# A minibinder against a bacterial uracil-DNA glycosylase-like protein

The surface this minibinder covers is made mostly of loops: a stretch rich in proline and alanine, bordered by histidines and charged side chains. It belongs to a bacterial uracil-DNA glycosylase-like domain-containing protein. All structures and outcomes here come from structure prediction, and binding has not been measured.

Target sequence: MTNKPLSYSFPPLVGSNPKVLILGSMPGIASLQAQQYYAHPRNAFWPIMAEIFDLDINTPYPHRCQLLTAKGVAVWDVLKACHRPGSLDQHIDANSVQANDFRQFLSHYPEIEIIIFNGAKAEELFRRHVLNAHSVPQQKLAYQRLPSTSPAHAALTLEQKMDAWGKVLQPISTSI

Starting binder, 69 residues: MKVILVVIDEYGEEIPDNSDDYLEKYSLEELVERIKENLKDYLESDIVVSEEKDKNGEPYYVLRFRLKK

Structure prediction before any mutation:
Amino acid sequence: MTNKPLSYSFPPLVGSNPKVLILGSMPGIASLQAQQYYAHPRNAFWPIMAEIFDLDINTPYPHRCQLLTAKGVAVWDVLKACHRPGSLDQHIDANSVQANDFRQFLSHYPEIEIIIFNGAKAEELFRRHVLNAHSVPQQKLAYQRLPSTSPAHAALTLEQKMDAWGKVLQPISTSI
Amino acid sequence: MKVILVVIDEYGEEIPDNSDDYLEKYSLEELVERIKENLKDYLESDIVVSEEKDKNGEPYYVLRFRLKK
């Protein structure tokens, strides 16, 4: 018998005219506790978004989200729910995995031209549970994996991550 | 072979990096040295390397390291 309930990810951050969708795999513990995307103080996501989109990182979270989505950035996760004993994605109970409904979401936001994976696991899960299930609409989408913003990703410095993310996102920041 | 990075933060929480393509760019030894260099003033422990198997029996490495409070 399982004594742990499913963990659930969050609703997407999205404005009226999203151009890019950024996907993680599933929120980490700090984010689940705070009910905020990328809440761990060492997560590079918000520092990177602030640099690319000229956001004030000290703005309260709800306002940061409004500013980011106003720039055409939507944020979500691949998984809607899963059971994960322990901290590792290798420990996810495959029978518990539920992906988010990307067919419905992408059909509602046809302006999205690119999906960015925050790390390789997000890409793997999307390809396995969404693309292999043919669960995207027929539209031309680009897919790009970028270095994970996780605090554990110490193979790169913040500056190196900003450079990689910026090469993909800077064109979008100038088109508003 | 895949590698997973797991940091133990200042609060004692394990945070995995869910990326598994590190060995496309680095040997295991190079990866360990980059982590040490990038974190040097913040790293409390040695990097612990273990080999584990996933549900399909496929091996992967786990690199665990702890940050200073």

Mutations are always in the binder, and each variant is compared with the baseline, the best design up to that point.

## The binder's strands and the target's P151–A155 loop

L5Q is predicted to bind far worse. Binder L5, in the first strand, rests against target A152, whereas glutamine only grazes A152 through A155. A polar amide is probably a poor partner for an alanine methyl group. The salt bridge from binder E10 to target R42 and the hydrogen bond from binder D17 to target S148 also disappear.

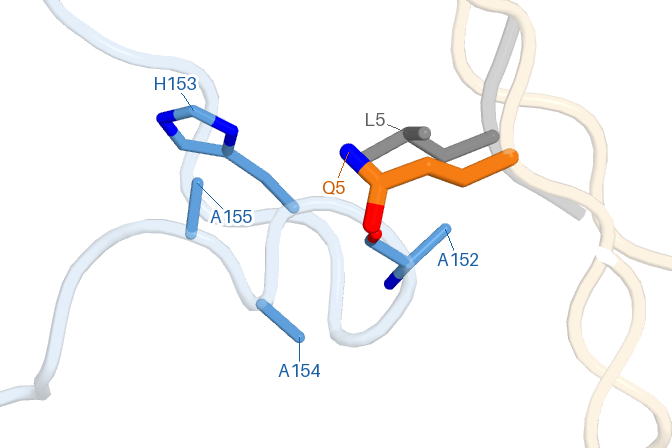
L5Q beside target A152, H153, A154 and A155, with the old side chain gray, the new one orange and target residues blue. The close-ups each come from a single predicted structure, whose polar contacts are dashed; the description keeps to bonds found in a majority of the models.

I15F is also predicted to be strongly deleterious. From the second strand, isoleucine touches both H40 and P151 of the target. Phenylalanine keeps only H40, and binder D9 loses its hydrogen bond to that histidine, suggesting that the ring fits this space poorly.

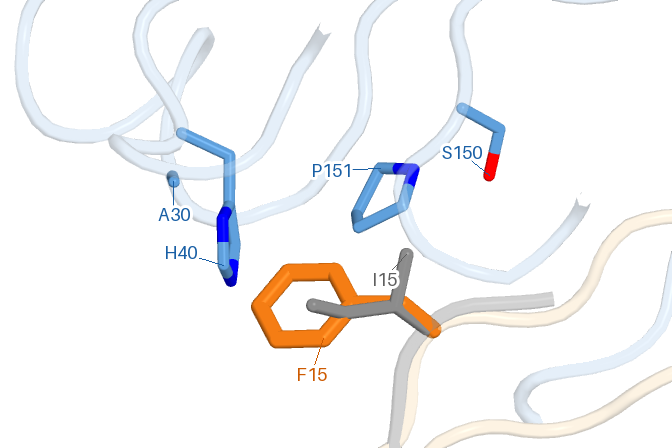
I15F with target A30, H40, S150 and P151.

With F65I, the design is predicted to bind worse. Binder F65 extends from the fourth strand to target A152 and A154, while isoleucine makes no lasting contact. Alanines project so little that the binder probably has to supply the reach. The starting design remains the baseline.

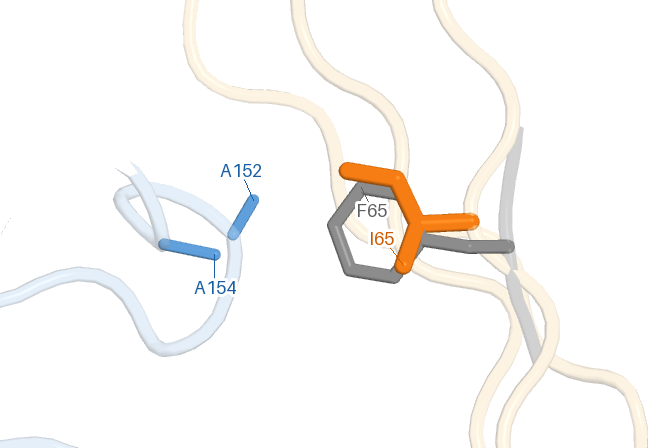
F65I with target A152 and A154.

## Around target R145 and the neighboring loops

D21E is predicted to bind better. In the binder's first helix, aspartate touches target A120 and forms a salt bridge with R145. Glutamate keeps the bridge and lies against the arginine itself. Binder D20 also trades an unfavorable position near target E124 for its own bridge to R145. The extra methylene may let both acids settle around the positive charge. D21E joins the baseline.

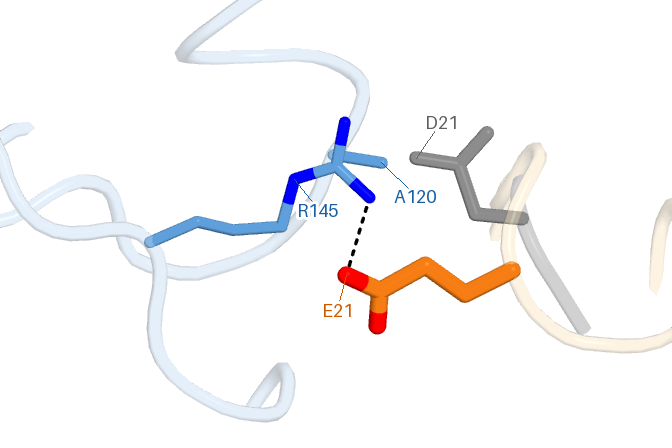
D21E with target A120 and R145.

Next door, D20Y is predicted to be deleterious. Tyrosine leans on target K121 and E124 and hydrogen-bonds to the latter, but gives up the salt bridge with R145. The new contacts apparently do not repay the lost charge pairing.

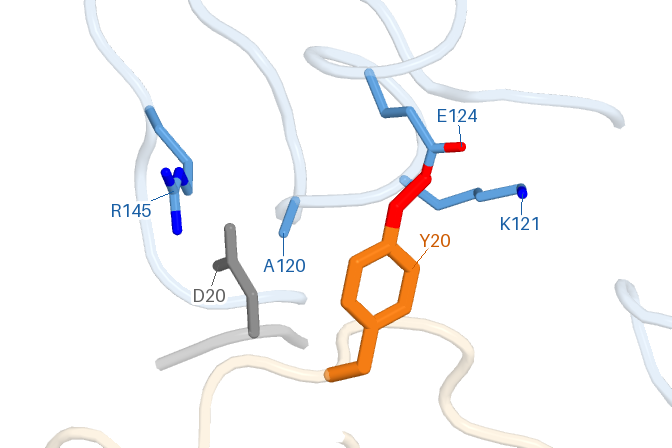
D20Y with target A120, K121, E124 and R145.

I15F, now tried on the baseline carrying E21, is again predicted to bind far worse. The ring once more keeps target H40 and loses P151, which strengthens the inference that isoleucine is valuable because it spans both.

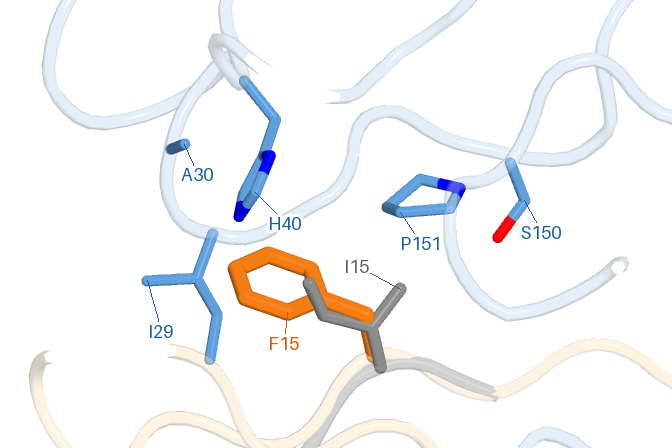
I15F with target I29, A30, H40, S150 and P151.

The combination of K2M, D20E and I35F is predicted to bind worse. Binder position 2 loses its marginal contact with target E124, and position 20 loses its R145 bridge despite staying acidic. Binder F35 adds target A155 to the A154 contact that isoleucine makes. The whole binder shifts, with its V6 and I8 replacing L5 and V7 against the target loop. No single mutation can be blamed.

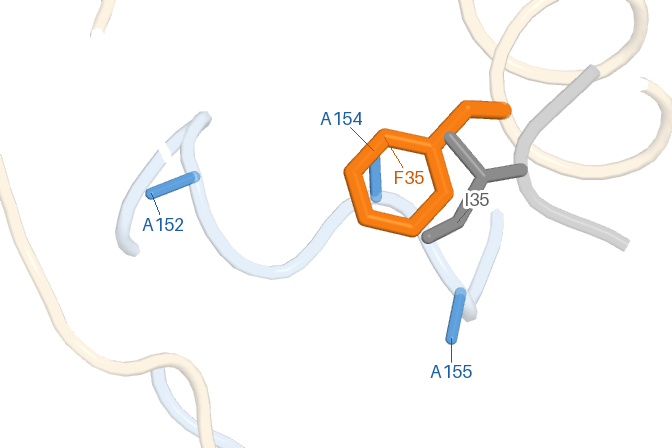
I35F with target A152, A154 and A155.

S19F is predicted to be strongly deleterious. The small serine, in a binder loop, only brushes target A120 and R145, while phenylalanine settles against H153 and A155. Binder D20 loses its bridge to target R145, and binder E21 no longer lies along that arginine, so the added bulk seems to disturb its acidic neighbors.

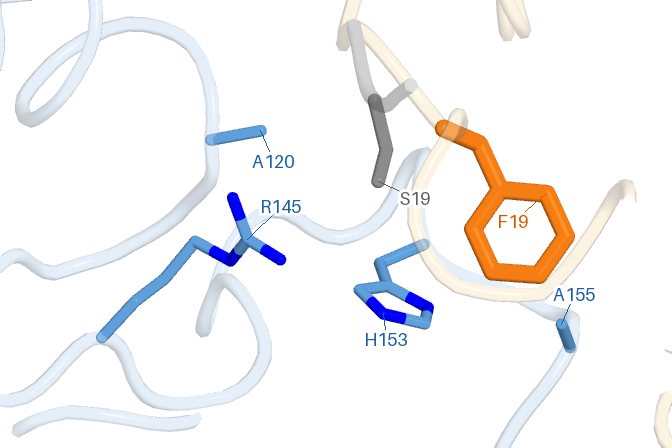
S19F with target A120, R145, H153 and A155.

The E21Q variant is predicted to bind worse. Glutamine is about the size of glutamate but uncharged, and it scarcely reaches target A120 and R145. The arginine's bridges to binder positions 20 and 21 both vanish, pointing to charge as the important property.

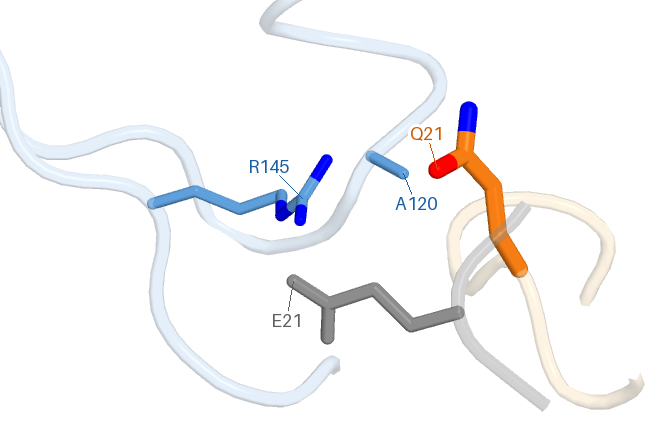
E21Q with target A120 and R145.

Together, D17V, I35F and K55E are predicted to bind far worse. In the baseline, binder D17 hydrogen-bonds to target S148 and touches S150 and A152, binder I35 meets target A154, and binder K55 skims target Q90 and I92. The variant cannot be placed reliably on the target, so there are no new contacts to interpret. Losing the D17 hydrogen bond is one possible cause, but that mutation is not tested alone.

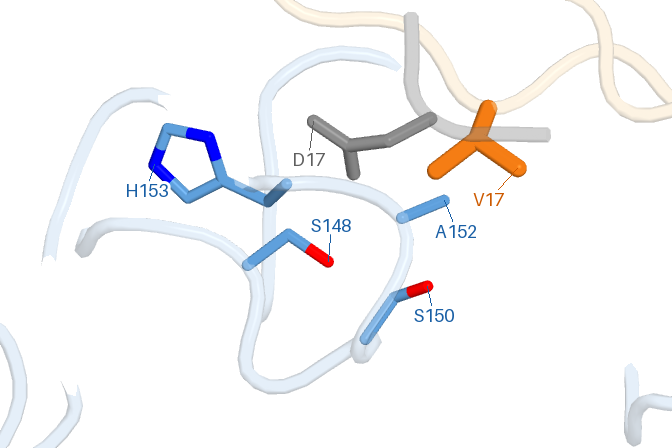
D17V with target S148, S150, A152 and H153.

F65L is predicted to be strongly deleterious. Like isoleucine, leucine fails to hold target A152 and A154. Binder L5, V7 and D17 also lose contacts with target A152, P151 and S148, respectively. Hydrophobicity alone appears insufficient, and the ring may support the surrounding interface. The baseline still carries only D21E.

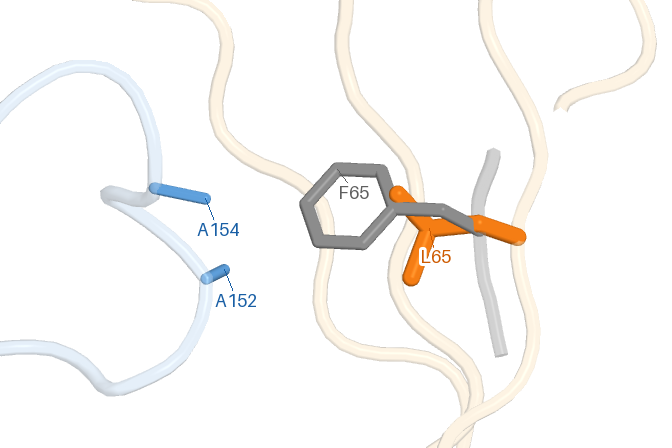
F65L with target A152 and A154.

## The binder's loops and helices

I47V is predicted to be beneficial. Neither side chain at this binder loop position makes lasting contact with the target, so the contacts do not explain the gain. I47V is carried forward.

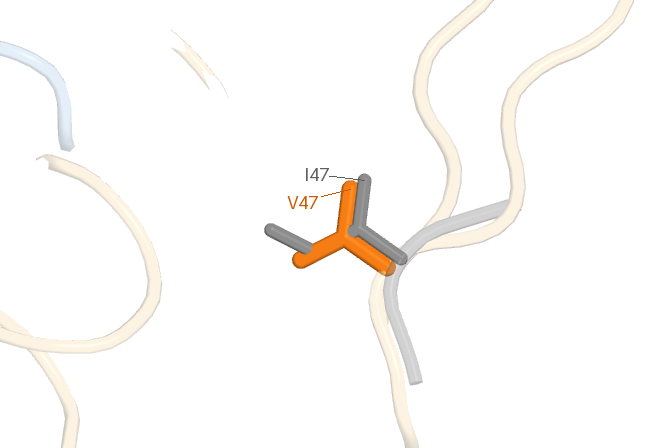
I47V, with no target residue near enough to be drawn.

With E21Y, the design is predicted to bind worse. Glutamate's close contact and salt bridge with target R145 give way to a glancing touch. Aromatic rings can stack against arginine, but here a negative charge seems the better partner.

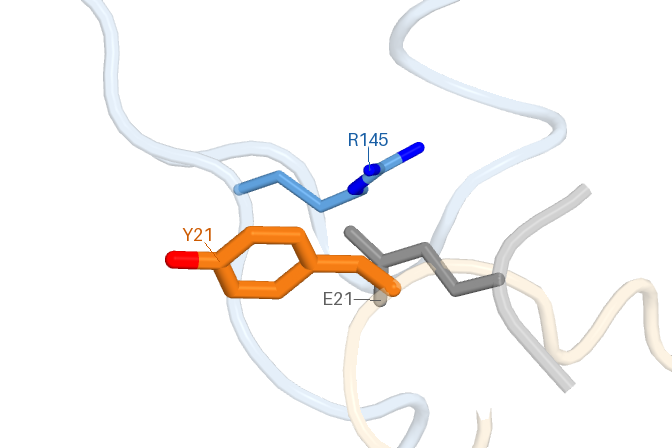
E21Y with target R145.

N18D, L23R and V32S together are predicted to bind better. Binder N18 rests against target D89, whereas aspartate forms a salt bridge with target K121, although it also sits near the negative E124. Binder positions 23 and 32, in the first and second helices, have no lasting target contact before or after. Elsewhere, binder E21 moves from target R145 to a hydrogen bond with H153, binder Y26 gains target A155, and binder K2 loses a bridge to target E124. The K121 pairing may contribute, but the mutations cannot be credited separately. All three enter the baseline.

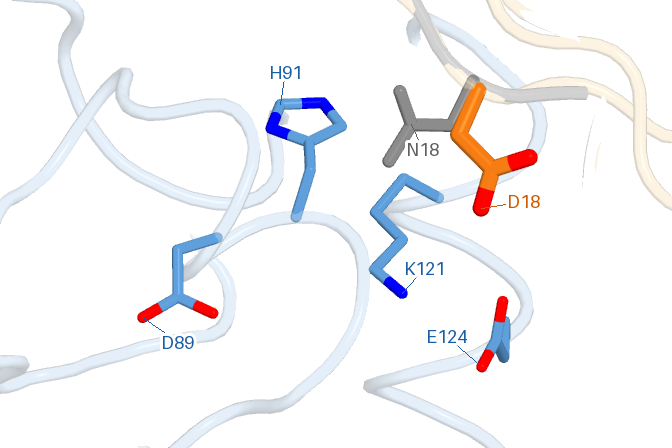
N18D with target D89, H91, K121 and E124.

E21K is predicted to bind far worse. Lysine loses the hydrogen bond to target H153 and finds no stable partner. The binder shifts, taking its E10 off target R42 and its I15 off target H40. Repulsion from target R145 is a plausible trigger, and the baseline keeps glutamate.

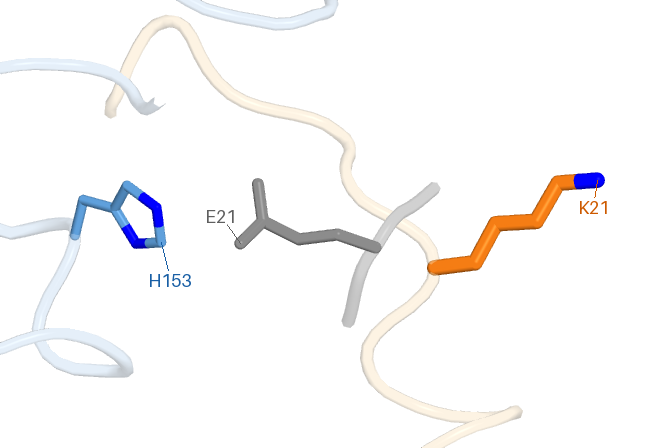
E21K with target H153.

## The interface as a whole

The best design carries N18D, D21E, L23R, V32S and I47V, and is predicted to bind far better than the starting binder.

Final sequence: MKVILVVIDEYGEEIPDDSDEYREKYSLEELSERIKENLKDYLESDVVVSEEKDKNGEPYYVLRFRLKK

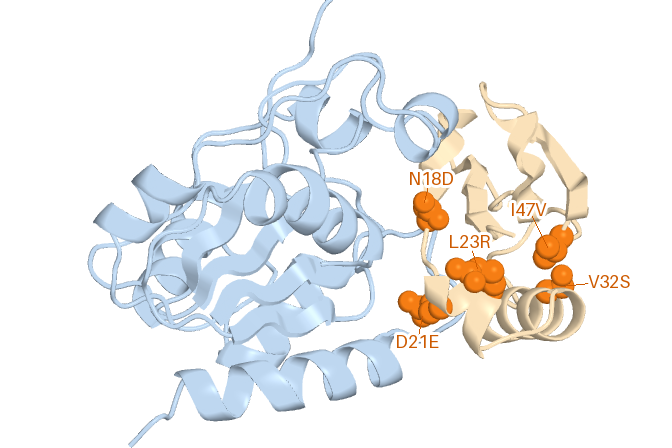
The final complex, with the target pale blue, the binder pale orange and side chains that differ from the start as orange spheres.

The predictions favor closely fitted nonpolar side chains over the target's P151, A152 and A154: leucine at binder position 5, isoleucine at 15 and phenylalanine at 65. Beside this patch they favor acids, with binder D20 facing target R145, binder E21 reaching target R145 or H153 and, less certainly, binder D18 facing target K121. The best design also retains the hydrogen bond from binder D17 to target S148.

The changes to avoid in the binder are a polar amide at 5, aromatic bulk at 15, 19 or 20, a smaller aliphatic residue at 65, and removal or reversal of the negative charge at 21.